Varying a nanobody against a Lentilactobacillus DUF2642 protein

The surface that this nanobody covered on its target, a DUF2642 domain-containing protein from Lentilactobacillus, was made mostly of beta strands. They presented a patch of valine, alanine and phenylalanine side chains, with charged residues close by. CDR1 and CDR2 rested on this patch, while part of CDR3 ran alongside a target strand, hydrogen-bonded to it backbone to backbone.

Target sequence: MTMLTIATKEISNELMNAYKNKKLVRIQTGDGTLTGSVAAVNDDQAFIERPAKGVTVVKLGSIDHVQVLN

Starting nanobody: EVQLVESGGGLVQPGGSLRLSCAASGFPSSNNYFIHWVRRAPGKGEELVARLFVASGNTYYADSVKGRFTISADISKNTAYLQMNSLRVEDTAVYYCARYEIPDFSGGLADATAHWGQGTLVTVSS

In silico complex, binder last:
Amino acid sequence: MTMLTIATKEISNELMNAYKNKKLVRIQTGDGTLTGSVAAVNDDQAFIERPAKGVTVVKLGSIDHVQVLN
Amino acid sequence: EVQLVESGGGLVQPGGSLRLSCAASGFPSSNNYFIHWVRRAPGKGEELVARLFVASGNTYYADSVKGRFTISADISKNTAYLQMNSLRVEDTAVYYCARYEIPDFSGGLADATAHWGQGTLVTVSS
Repeated sequence: MTMLTIATKEISNELMNAYKNKKLVRIQTGDGTLTGSVAAVNDDQAFIERPAKGVTVVKLGSIDHVQVLN
Repeated sequence: EVQLVESGGGLVQPGGSLRLSCAASGFPSSNNYFIHWVRRAPGKGEELVARLFVASGNTYYADSVKGRFTISADISKNTAYLQMNSLRVEDTAVYYCARYEIPDFSGGLADATAHWGQGTLVTVSS
């Protein structure tokens, strides 16, 4: 079941902007923190490319915080 | 059993074209995956040449190949392609395809599972 709250929509928009502006992000979830570039964002997931680890999938609804890195 | 098989490599003159194929078998029917083309020239490390997210069509290209190479996929044939035009000597390398499958997972994040092909040699020489 895909549910998008206002907070999830704001996170999705922030990740989409990072994707468009080619910025790195640091993403905090209850299951861990990761840093990488945004490879794609869909309705309920973000796809983060990380050096040496390939692609990590993050559920948008599980994200507590996104930090855009310069 | 999952398998990726690259083909289409060979010897070509500068300015020529080749189309690489990456045929997949044994994978679930889905468009929710990434295809990477990675190349490795003699004495050099790996370079990500192109990436495609099949579900959205989003692409990435290395600056060294932008405008000359095109990544694509035919979902009905479970095959990804790299069209390489205006080839240069510096494009000489073994080209690998990798497919990153998005797993079903219960937590908030998971690493995609990577599967790699065997590689296909591209030689660009006069």

Residues are numbered sequentially along each chain, not by an antibody convention. Every structure and every effect on binding described here was computed, not measured. Each design made one replacement in the template, the best nanobody up to that point, and was compared with it.

The first replacement was F105T in CDR3, where the phenylalanine lay against target V57 and K59 and hydrogen-bonded to K59 through its backbone. The design ranked far worse and could not be placed reliably on the target. Threonine was probably too short and polar to cover the valine and the hydrocarbon stem of the lysine.

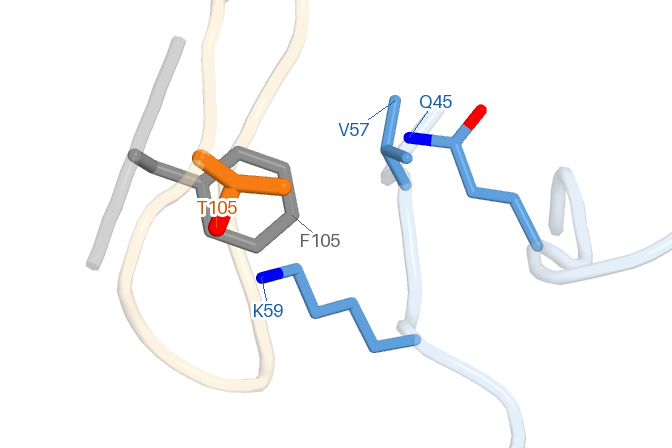
F105T is shown with the old side chain in gray, the new one in orange, and target Q45, V57 and K59 in blue. Only one of the repeated predictions is pictured each time, with dashes for its possible hydrogen bonds; some don't hold up in repeat predictions, and the text doesn't count them.

D111N removed the charge from a CDR3 aspartate that formed a salt bridge with target R50 and a hydrogen bond with target T56. It was predicted to impair binding, and the new contacts were uncertain. Asparagine has nearly the same shape and can still form hydrogen bonds, so the lost charge pairing was the likely cause.

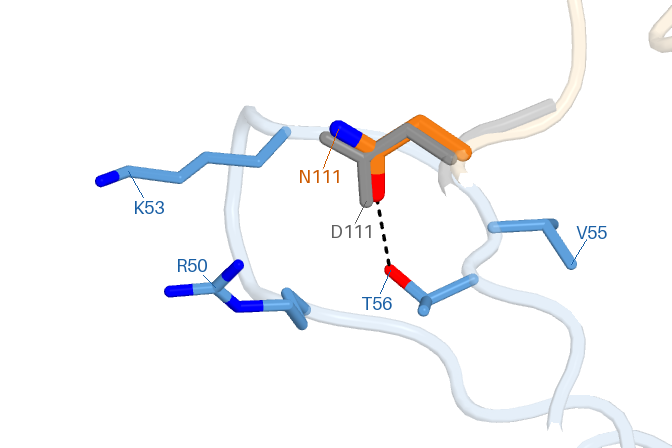
D111N is shown with target R50, K53, V55 and T56.

F105N put an amide in place of the ring that covered target V57 and K59. The calculation strongly disfavored it and gave no dependable binding geometry. As with threonine, a small polar side chain seemed a poor partner for this stretch of exposed carbon.

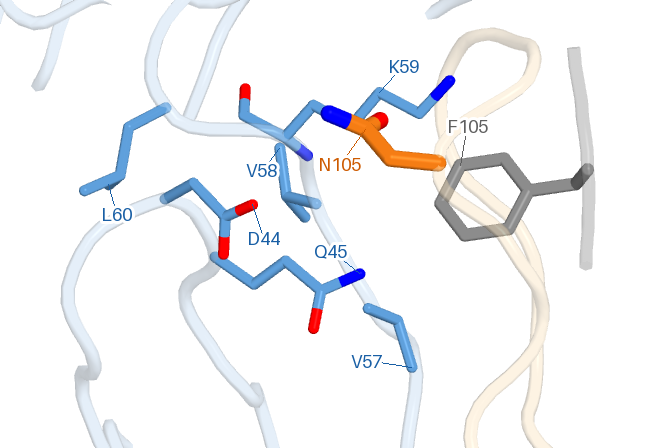
The F105N variant is laid onto the template's pose, near target Q45, V57, V58 and K59.

I102L exchanged one isomer for another at a CDR3 position touching target F47 and V57. This design ranked far worse, and its position on the target was unresolved. Isoleucine branches closer to the backbone than leucine, so the site may have depended on that shape as well as on hydrophobicity.

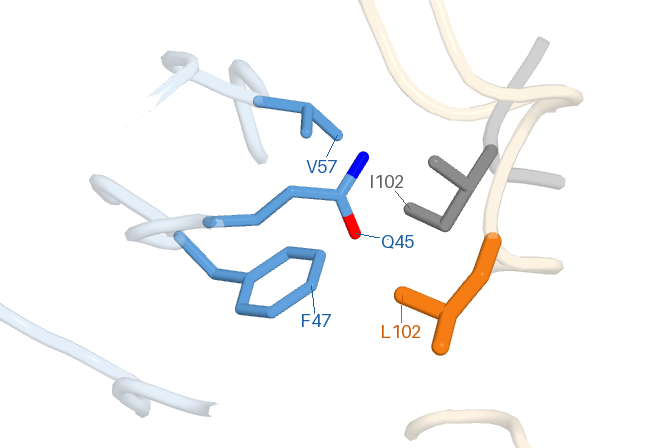
I102L appears beside target Q45, F47 and V57.

In CDR1, F34I replaced a ring that rested on target A39, F47 and V55. The ranking was about the same, and the template was kept. Isoleucine reached only F47, but binder R51 gained a hydrogen bond to the backbone of target A39, and binder K66 no longer sat near the like charge of target K22. Those shifts may have offset the lost packing.

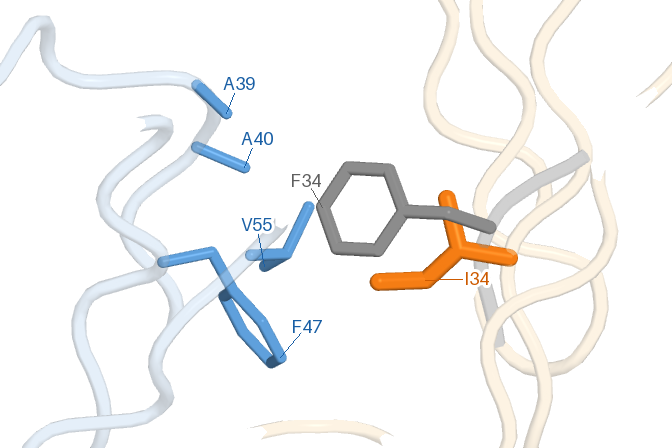
F34I is shown with target A39, A40, F47 and V55.

F105L put an aliphatic side chain where the phenylalanine met target V57 and K59. It was predicted to improve binding, and this design became the template. Leucine still lay against both residues, although the backbone hydrogen bond to K59 was gone. Together with the threonine and asparagine results, this suggested that the position needed a sizable nonpolar group, but not necessarily a ring. The contacts did not explain leucine's advantage over phenylalanine.

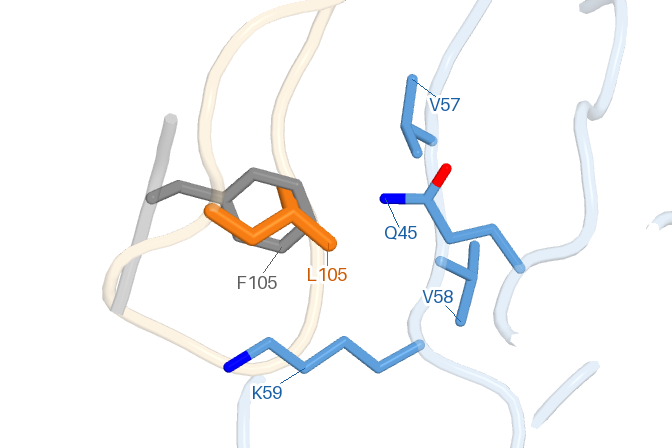
F105L is shown with target Q45, V57, V58 and K59.

Y100A reduced to a methyl group the CDR3 tyrosine that lay over target G54 and V55. The replacement was expected to hurt badly, and no trustworthy model of the complex emerged. Glycine leaves the target backbone open to a flat ring, and alanine probably could not reach that surface.

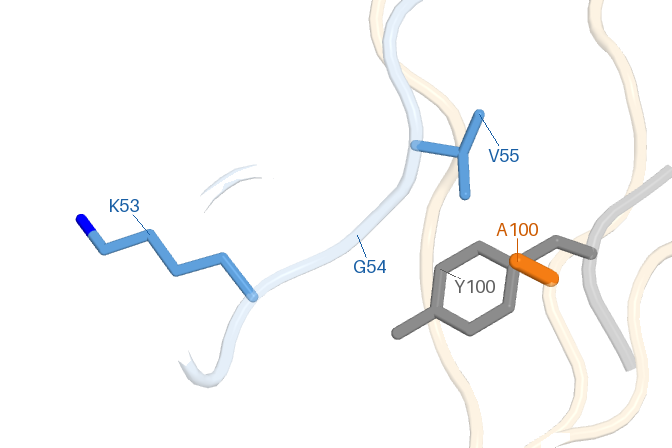
Y100A appears next to target K53, G54 and V55.

In CDR2, N58D gave a negative charge to a residue that leaned on target Y19. The calculation favored it, and it joined F105L in the template. The aspartate stayed against Y19, formed a hydrogen bond with it and also touched target A40. A carboxylate is a strong acceptor for a tyrosine hydroxyl, which plausibly explained the gain.

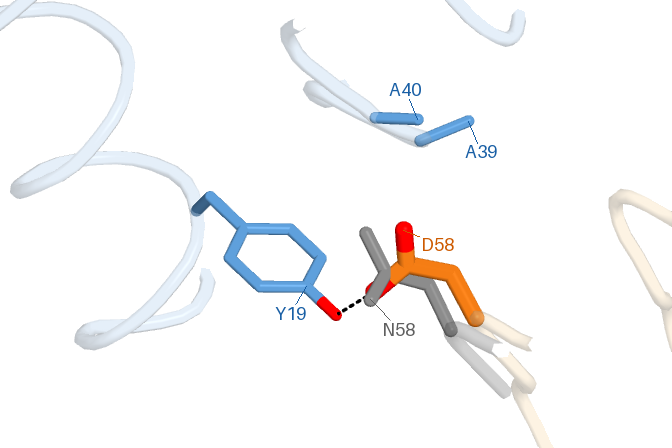
N58D is shown with target Y19, A39 and A40.

A110Y placed a large ring on a CDR3 residue whose backbone was hydrogen-bonded to that of target V57. It was predicted to destabilize the complex greatly, and the binding mode became uncertain. Backbone pairing holds two chains close together, and there may have been no room for tyrosine.

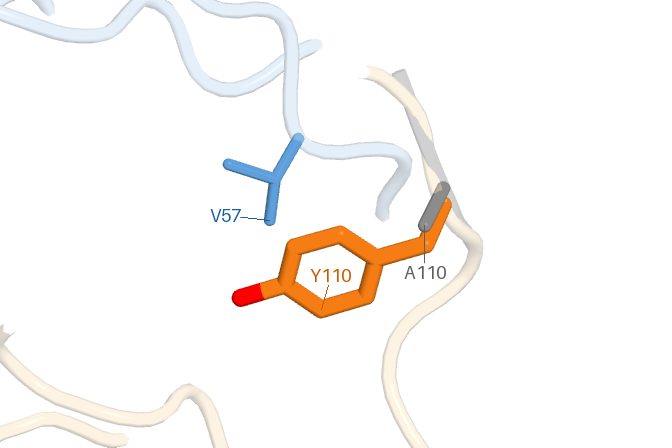
A110Y is shown beside target V57.

L109K introduced a positive charge at the neighboring leucine, which in this template contacted target G32 and V58. The design ranked far worse, with no reliable placement from which to read contacts. A likely reason was the cost of taking a charged amine out of water and setting it against a largely nonpolar spot.

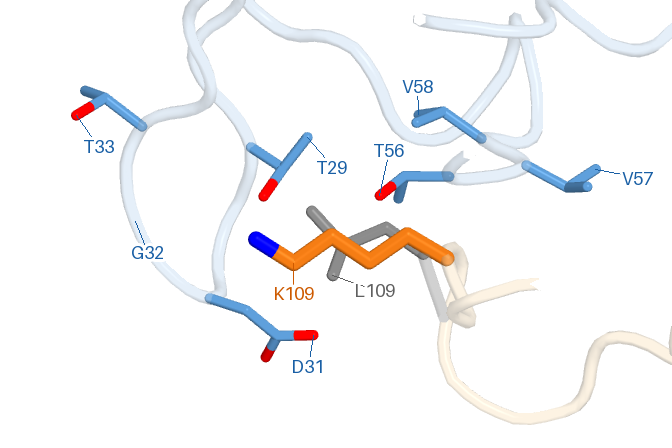
L109K appears among target T29, D31, G32, T56 and V58.

A110G removed the methyl group from the residue paired with target V57. Predicted binding was essentially unchanged, and the template kept alanine. The backbone hydrogen bond survived, while binder L109 gained contact with target D31 and binder L105 lost contact with target V58. Position 110 apparently worked through its main chain, tolerating the loss of a side chain but not the bulk of tyrosine.

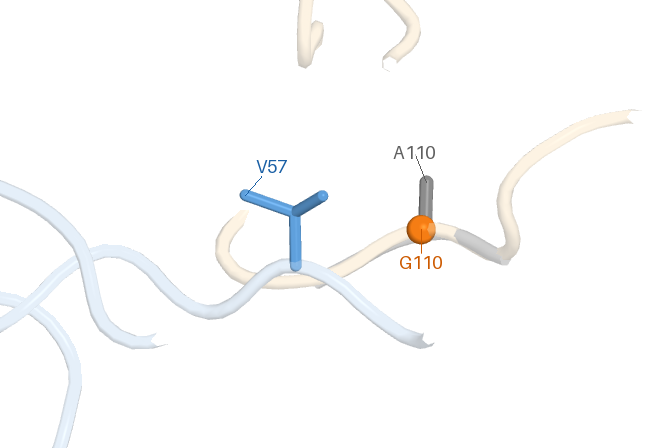
A110G is shown beside target V57.

G107D added an acidic side chain to a CDR3 glycine whose backbone hydrogen-bonded to target K59. The calculation showed no clear preference, so the replacement was not kept. The aspartate only grazed target K59 and S62, forming no salt bridge. The backbone hydrogen bond to K59 now came from binder L105, binder G108 lost its bond to target D31, and binder L109 shifted from target G32 to T56. These trades seemed to cancel.

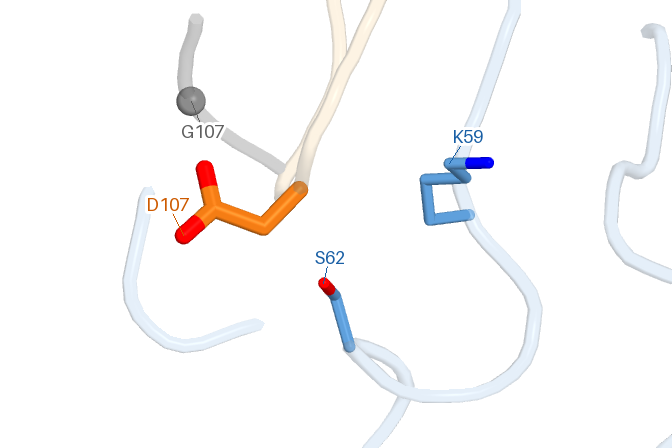
G107D is shown near target K59 and S62, with the old binder laid onto the new pose.

G107Y put an aromatic ring on the same glycine next to target K59. It ranked about level with the template, which again stayed as it was. The tyrosine rested on target S62, the loop traded contacts much as it had with aspartate, and binder L105 lost touch with target V58. Tolerance of such different side chains suggested a position at the rim of the interface.

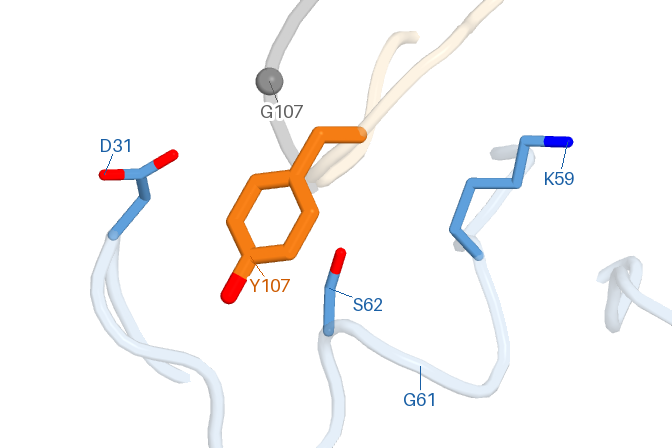
G107Y appears with target D31, K59, G61 and S62.

R51L replaced the CDR2 arginine that lay along target A39 and E49 and formed a salt bridge with the latter. It was predicted to impair binding severely, and the nanobody's placement was left in doubt. Leucine is shorter and uncharged, so it probably left E49 at the interface without a countercharge.

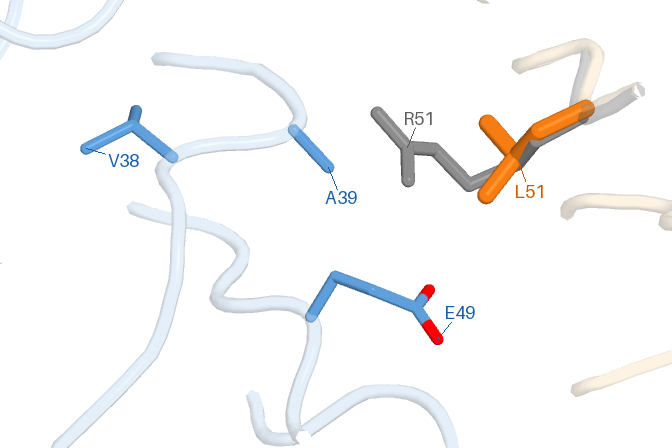
The R51L variant is laid onto the template's pose, beside target V38, A39 and E49.

F34I was then made in the template carrying F105L and N58D, where the ring still touched target A39, F47 and V55. This time it ranked worse. Isoleucine contacted only V55. Although binder L109 gained contact with target T56, binder H36 lost its hydrogen bond to target E49, binder R51 its packing against E49, and binder D58 its hydrogen bond to target Y19. The smaller residue covered less of the patch in both templates, and the cost seemed to depend on how the surrounding contacts adjusted.

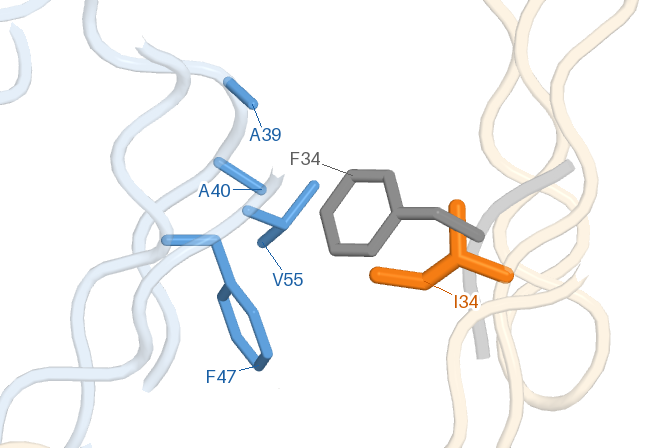
F34I is shown with target A39, A40, F47 and V55.

L109W enlarged the CDR3 leucine that touched target G32 and V58. It was predicted to stabilize the complex and was carried into the template. The tryptophan gave up G32 but kept V58 and spread over target T29, L34 and T56. Its broad ring probably covered surface that leucine had left open, consistent with the nonpolar preference suggested by the lysine design.

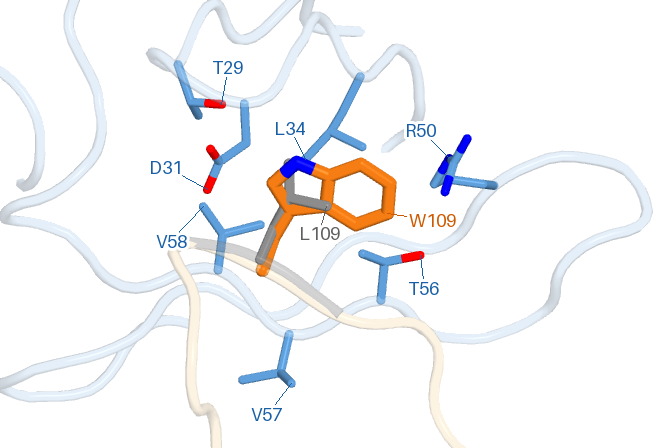
L109W appears among target T29, L34, T56 and V58.

S56Q lengthened a CDR2 serine that had no consistent contact with the target. The replacement was expected to help, and the design became the template. Glutamine hydrogen-bonded to target N42 and to the backbone of target V41. Its extra length apparently brought a polar group to partners beyond the reach of serine.

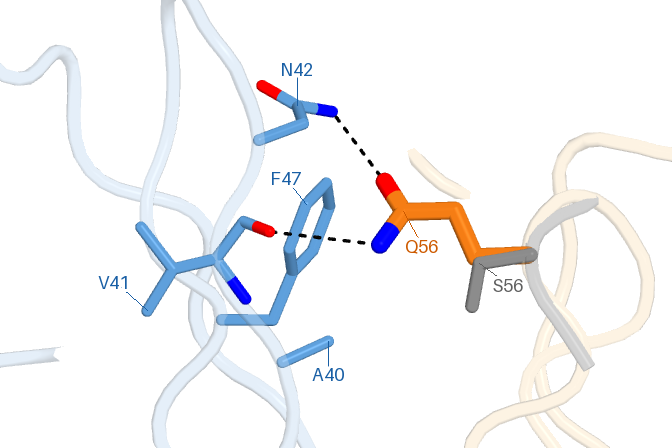
S56Q is shown with target A40, V41, N42 and F47.

F53Y added a hydroxyl to the CDR2 ring that sat on target A40 and F47. The ranking hardly moved, and phenylalanine was retained. Tyrosine covered the same residues, while binder Q56 lost its hydrogen bond to target N42. The ring seemed to do the work, with no net benefit from the hydroxyl.

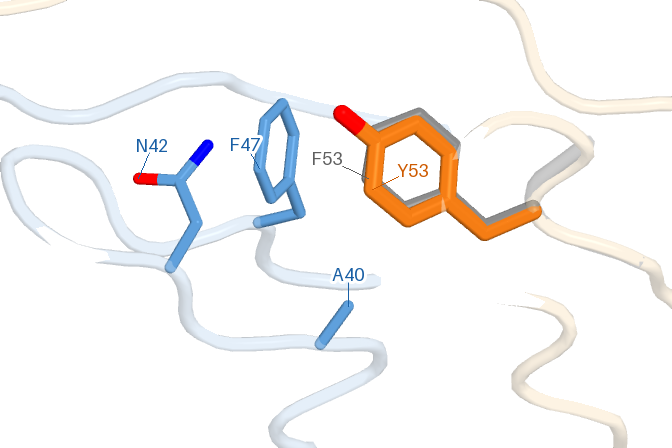
F53Y appears beside target A40, N42 and F47.

The best design overall carried S56Q, N58D, F105L and L109W. It ranked far better than the starting nanobody, and its interface was predicted with confidence.

Final nanobody: EVQLVESGGGLVQPGGSLRLSCAASGFPSSNNYFIHWVRRAPGKGEELVARLFVAQGDTYYADSVKGRFTISADISKNTAYLQMNSLRVEDTAVYYCARYEIPDLSGGWADATAHWGQGTLVTVSS

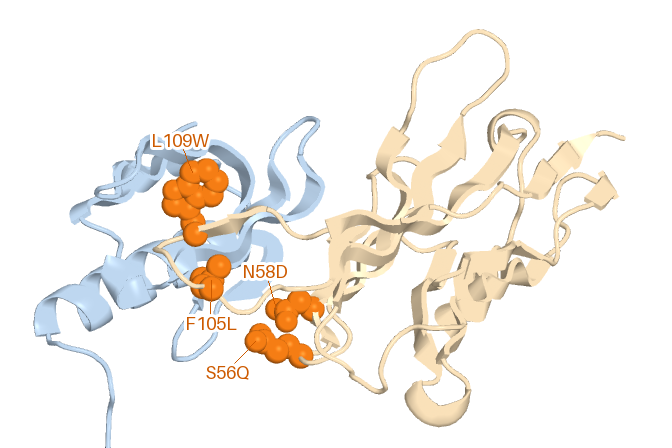
The whole final complex is shown with the target in pale blue, the binder in pale orange and the side chains that differ from the start as orange spheres.

Against this target, the predictions favored a binder that covered the nonpolar strand surface with well-fitted side chains. In CDR3 that meant tyrosine at 100 over target G54 and V55, isoleucine at 102 against F47 and V57, leucine at 105 along V57 to K59, and tryptophan at 109 across T29, L34, T56 and V58. Phenylalanine at binder position 34 and an aromatic ring at 53 completed the cover around target F47. Binder G108, A110 and A112 paired with the backbone of target K59, V57 and V55, and a small residue suited position 110.

Around this core, the calculation preferred matched polar partners: binder R51 opposite target E49, binder D111 opposite target R50, aspartate at 58 for target Y19, and glutamine at 56 to reach target V41 and N42. Binder position 107 accepted very different side chains without gain. The predictions argued against removing the charge at binder 51 or 111, placing small polar residues at 105 or lysine at 109, truncating 100, moving the branch at 102, or crowding 110, and in the later template against giving up the ring at 34.